Designing a minibinder for a Flavobacteriales SMI1/KNR4 family protein

A lone tryptophan stands out in the binding site of this SMI1/KNR4 family protein from Flavobacteriales. The site combines strands bearing nonpolar and polar side chains with loops that carry several acidic ones.

Target sequence: MSWDVAILKEKFDLNDQDYLPSPLGNRSEIVKELCALLPGLDFSDPSWGRYEGNGFSIEFSTGDDESVNTIMLHVRGGGDPMPVITLILLEQKWEAMDCSTGEFMDCKNMDDTSWVEFQKFRDKIIDRG

Starting binder, 83 residues: GLVKIVAEEVTERDLRIAEEMEKVIEKLGSKAPFEELRRELERVIDSFRVPGIVVKAYRDENGNIKKVIVFLPKINVKYIFEL

Backbone model:
Amino acid sequence: MSWDVAILKEKFDLNDQDYLPSPLGNRSEIVKELCALLPGLDFSDPSWGRYEGNGFSIEFSTGDDESVNTIMLHVRGGGDPMPVITLILLEQKWEAMDCSTGEFMDCKNMDDTSWVEFQKFRDKIIDRG
Amino acid sequence: GLVKIVAEEVTERDLRIAEEMEKVIEKLGSKAPFEELRRELERVIDSFRVPGIVVKAYRDENGNIKKVIVFLPKINVKYIFEL
Repeated sequence: MSWDVAILKEKFDLNDQDYLPSPLGNRSEIVKELCALLPGLDFSDPSWGRYEGNGFSIEFSTGDDESVNTIMLHVRGGGDPMPVITLILLEQKWEAMDCSTGEFMDCKNMDDTSWVEFQKFRDKIIDRG
Repeated sequence: GLVKIVAEEVTERDLRIAEEMEKVIEKLGSKAPFEELRRELERVIDSFRVPGIVVKAYRDENGNIKKVIVFLPKINVKYIFEL
């Protein structure tokens, strides 16, 4: 179970019934840029990046195609993943949708409320036996 | 209910996903708690191995779900269910 964030090219209104976002771009260029931005990010498989932070991990799902529609971030553990996500959004000029709420994150005022609520929900549901 | 599929090109998989999600929505009913609806729709998406799901539900003044939007960012497909 992970806290999921969709990295998208642009903000959009989910209620705009005819709208879909543009693709992010070319996979090999995206992988190159992210690896330069995040030391230790492991894209040995260009479809799956793995980043280990302090108390958390982030998997980057780019997919099998050269045209990347979105990058799915799968965040696990605890700690504070927000600085990593903020860095990505600011440097790449991308947008992030919180998959649990369907709301775009504000990279100029990142708040961790959804991540904290996810951890509480996960801890209650998993029955940490 | 009615489903609208928003995609660059609608595939057979997109149609099958829509069918399975419609079954979930009908089974749970209009009073379903959001967390239960989201969890069950996520289980459908996981069975198709589509990573990531965004769910929004819209309720009327009586708390009955009137619309469910499902967005699958990875494959860039959106489903709109009117109840």

All structures and outcomes here are computed, and only experiments could confirm them. Each round edits the parent sequence, meaning the best binder so far.

What does I69Y+F71Y do in the binder's third strand? Predicted binding is about the same, so the parent sequence stays. Y69 lies against target L14 and N15, as isoleucine does, while Y71 keeps target F12 and L14 but leaves P21. The patch seems to accept tyrosines without rewarding their hydroxyls.

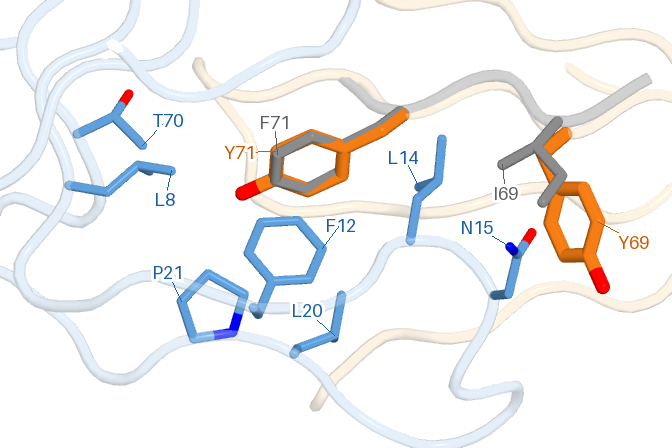
I69Y+F71Y near target F12, L14, N15 and P21, with old side chains gray, new ones orange and target residues blue. Only one of the repeated predictions is pictured each time, with dashes for its possible hydrogen bonds; some don't hold up in repeat predictions, and the text doesn't count them.

How does R38N+F71L fare? It is predicted to bind worse and is dropped. Binder R38, in the second helix, hydrogen-bonds to the backbone of target C99, whereas asparagine makes no steady contact. L71 keeps target L14 but loses F12 and P21. Either smaller side chain could be responsible.

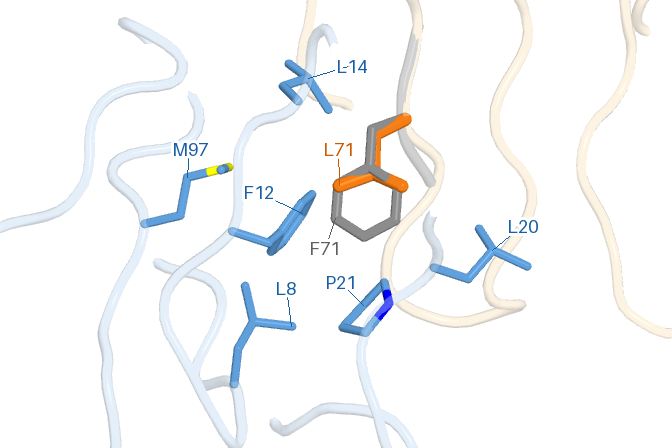
F71L beside target F12, L14 and P21.

What follows from the loop edit P73Q? This is expected to be a much weaker binder and is discarded. Glutamine retains proline's contacts with target A6, T70 and M72, and its backbone adds a hydrogen bond to T70, so contacts do not explain the result. Proline's rigid ring may help shape the loop.

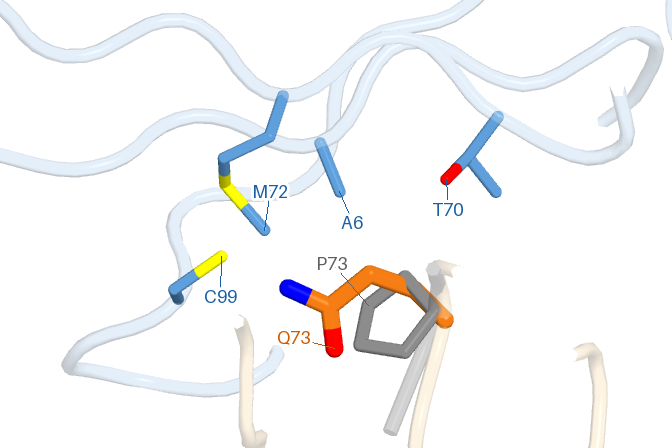
P73Q among target A6, T70 and M72.

Does V6L, in the first strand, make a difference? Binding is predicted to stay about level, and valine remains. Leucine adds target Y19 to the contacts with D18 and L20, while binder K4 gains a hydrogen bond to the backbone of target Q17. These additions apparently count for little.

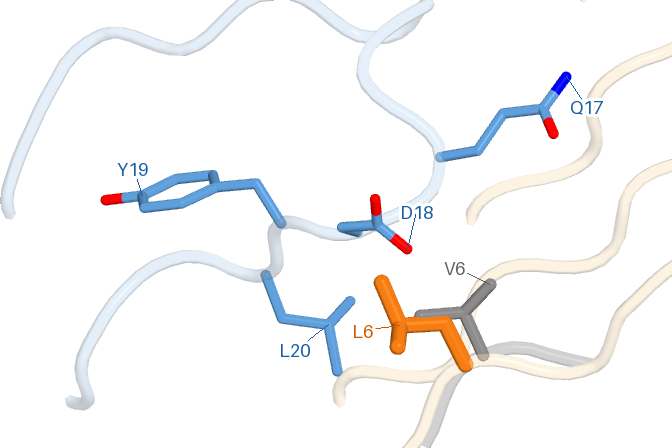
V6L alongside target D18, Y19 and L20.

What about F34K+K74M? The pair is predicted to bind better and becomes the parent sequence. In the binder loop, K74 touches target S61 and hydrogen-bonds to the backbone of S61 and T62. M74 instead nestles against target S61, T62, T70 and M72, with its own backbone bonded to N69. A flexible, nonpolar chain plausibly suits those threonine and methionine surfaces. Binder position 34, in the second helix, only grazes the target before and after, but this round cannot separate the edits.

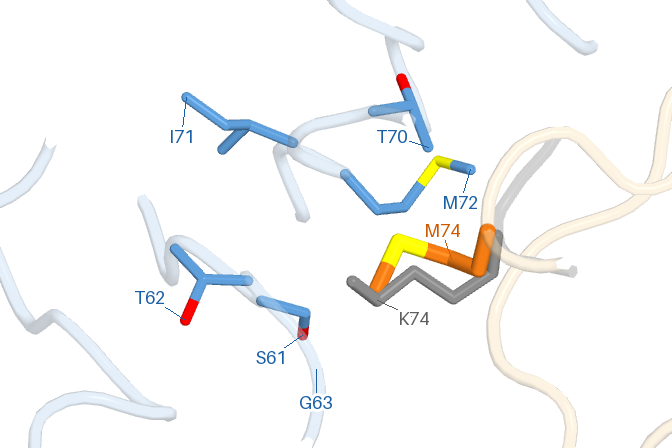
K74M among target S61, T62, T70 and M72.

Where does I45A+K78R lead? The result is expected to be a stronger binder, and both edits carry forward. Binder position 45, in the second helix, has no steady target contact in either form. In the fourth strand, R78 preserves lysine's hydrogen bonds to the backbone of target L14, D16 and Y19 and adds packing against F12 and L14. Arginine's broad, flat end may serve both purposes, although its effect is not isolated. Elsewhere, binder K4 and V6 gain contacts with target Q17, V6 leaves target D18 and L20, and binder F71 leaves target P21.

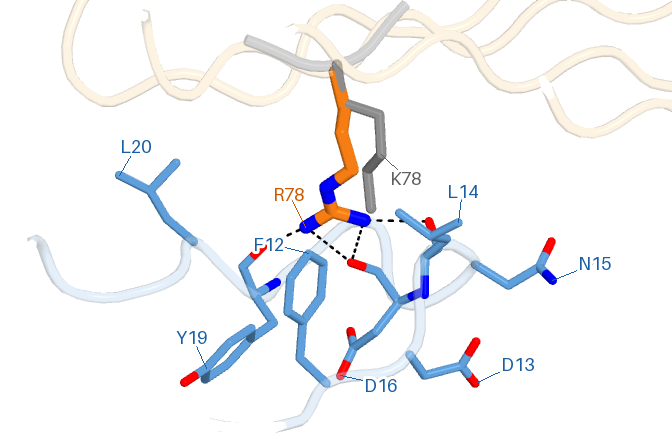
K78R beside target F12, L14, D16 and Y19.

How does M74L+R78K compare? It is predicted to bind worse, so the parent sequence stands. Leucine trades packing against target T62 and T70 for G63, though its backbone gains a bond to T70. Lysine keeps the backbone bonds but gives up packing against target F12 and L14. Side-chain fit may therefore matter beyond hydrogen bonding at either position.

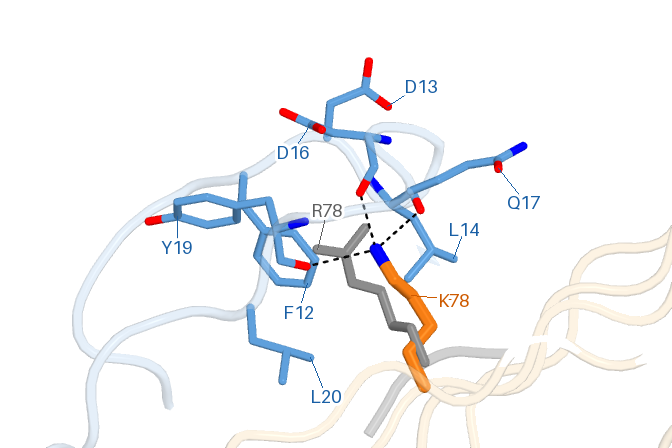
R78K near target F12, L14, D16 and Y19.

What comes of R38E+M74S? A weaker binder is expected, and neither edit is kept. Glutamate loses the bond to target C99, and serine merely brushes target N69 and T70 in place of methionine's broad packing. Both losses could contribute.

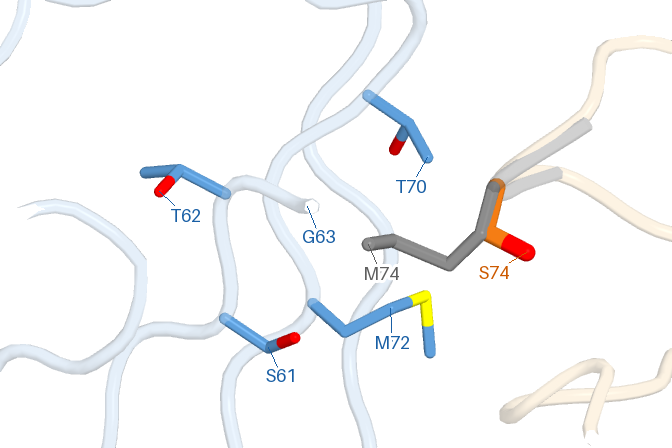
M74S beside target S61, T62, T70 and M72.

And R38E+R78L? This variant is predicted to bind far worse and is set aside. No reliable bound arrangement emerges, so its contacts are unknown. Both replaced arginines donate hydrogen bonds to the target backbone, which neither new side chain can do. Losing positive charge near an acidic site may add to the cost.

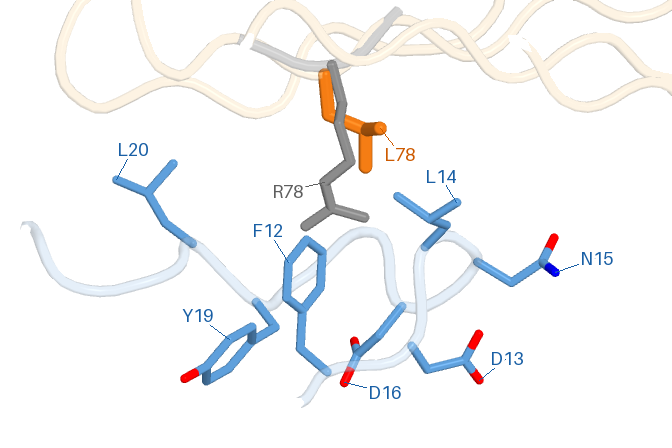
R78L, laid onto the earlier design's pose, near target F12, L14, D16 and Y19.

What does K4T change in the first strand? Predicted binding hardly moves, and lysine stays. Threonine only skims target Q17, giving up lysine's packing and hydrogen bond there and its salt bridge with target D18. Those interactions appear dispensable.

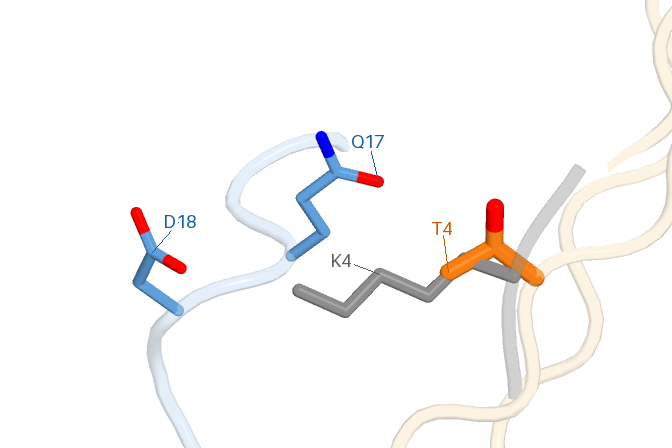
K4T next to target Q17 and D18.

How does the design respond to M74S+R78E? It is expected to be a much weaker binder, and the edits are dropped. Serine again loses methionine's packing. Glutamate still touches target L14 but loses F12 and the bonds to the L14, D16 and Y19 backbone. The decline exceeds that of R38E+M74S, suggesting that glutamate costs more at binder position 78 than at 38, perhaps because it faces the carbonyls of an acidic loop.

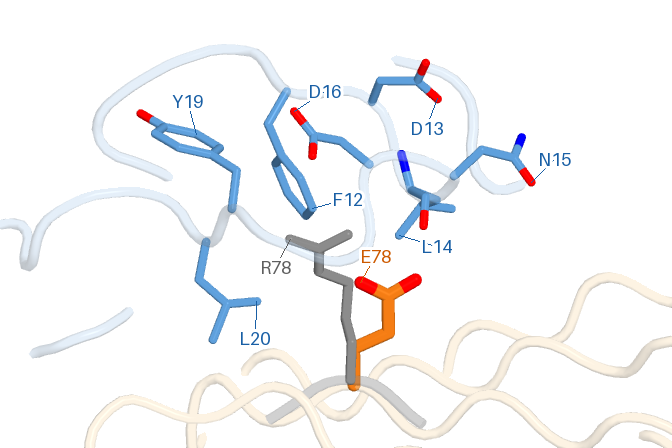
R78E beside target F12, L14, D16 and Y19.

What is the effect of V3L in the first strand? Binding is expected to be similar, and the parent sequence is retained. Both side chains make only glancing contact with target Q17, so the extra carbon probably has little to engage.

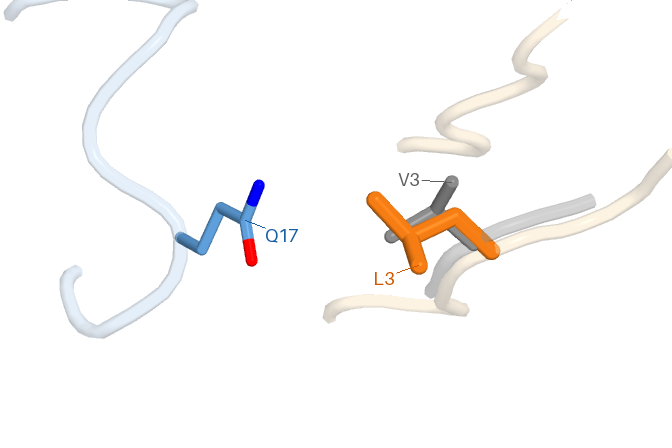
V3L near target Q17.

What happens with R38L+V54W? The variant is predicted to bind far worse and is not kept. L38 loses the bond to target C99. In the second strand, V54 rests against target M97 and C99, whereas tryptophan meets L14, M97 and G102. Binder K56 also loses target G102 and its salt bridge with E103, and binder P73 loses target M72. The bulky ring may disturb its neighbors, but its share cannot be separated from that of R38L.

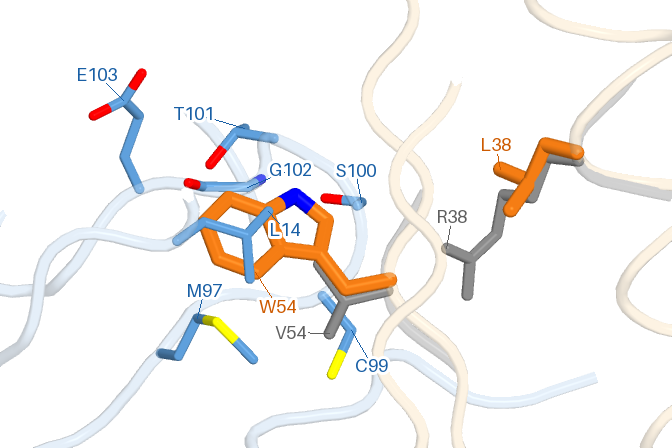
R38L+V54W around target L14, M97, C99, G102 and E103.

How does L2I+F71Y turn out? It is predicted to bind about equally well, leaving the parent sequence in place. Binder position 2, in the first strand, makes no lasting contact either way. Y71 retains target F12, L14 and M97 while losing L8, again suggesting that either aromatic ring fits.

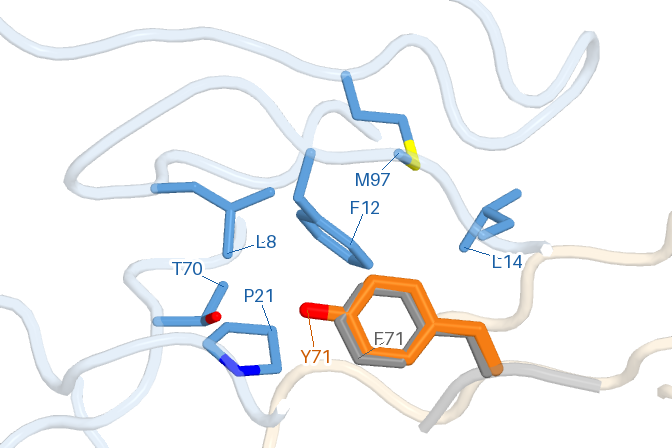
F71Y among target L8, F12, L14 and M97.

What does the loop edit P51D bring? This is expected to be a stronger binder and becomes the parent sequence. Proline scarcely reaches target M72, whereas aspartate hydrogen-bonds to target S61 and H74. Its carboxylate can accept bonds from serine and histidine, which likely explains the gain. Binder K4 meanwhile loses its bond to target Q17.

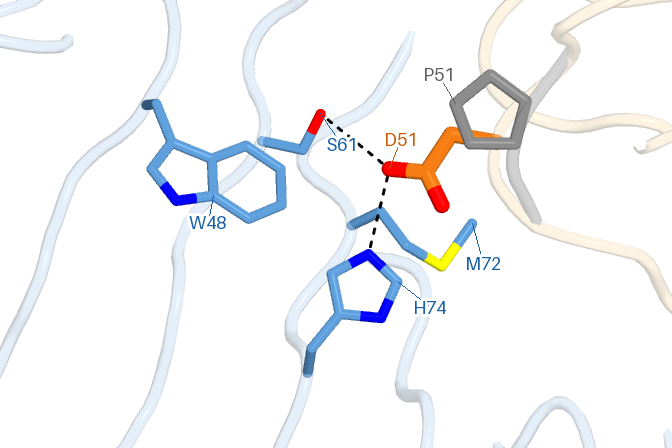
P51D near target W48, S61, M72 and H74.

Does E8P+D14H alter the picture? Predicted binding is essentially unchanged, and the edits are not adopted. Binder loop position 8 only brushes target L20 before and after, and binder position 14, in the first helix, has no steady contact. Binder N76 loses its packing against target P21 at no evident cost.

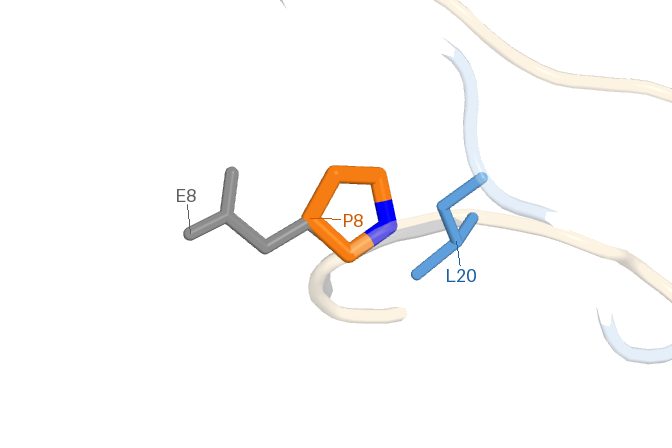
E8P beside target L20.

The best design overall carries F34K+I45A+P51D+K74M+K78R. It is predicted to bind far better than the start, with a confidently modelled interface.

Its sequence: GLVKIVAEEVTERDLRIAEEMEKVIEKLGSKAPKEELRRELERVADSFRVDGIVVKAYRDENGNIKKVIVFLPMINVRYIFEL

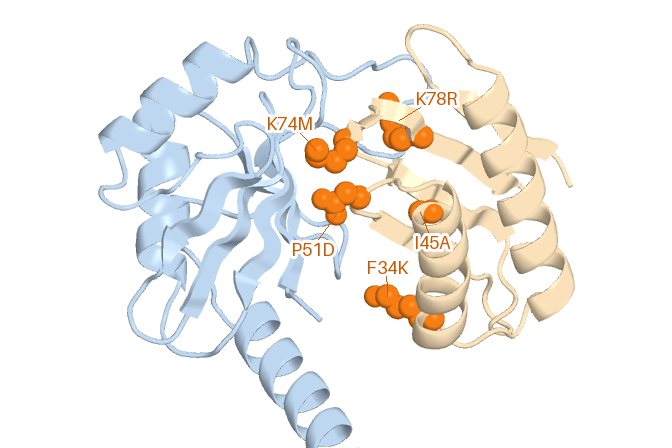
The final complex, with the target pale blue, the binder pale orange and side chains that differ from the start as orange spheres.

The predictions favor a binder that combines close packing with well-placed hydrogen bonds. The clearest gain comes from an acceptor, aspartate, at binder position 51 facing target S61 and H74. Flexible, nonpolar M74 against target T70 and M72 is also favored, as is R78 bonding to the target loop's backbone while covering F12 and L14, though each arrives with a companion edit. Around these, the preferred binder keeps proline at 73, an aromatic ring at 71, compact valine at 54 and arginine at 38.

The predictions argue against glutamine at binder position 73. On the evidence of paired edits, they also discourage leucine at 71, leucine or serine at 74, tryptophan at 54, and acidic or nonpolar replacements for the arginines at 38 and 78. The edits tried in the binder's first strand make little predicted difference.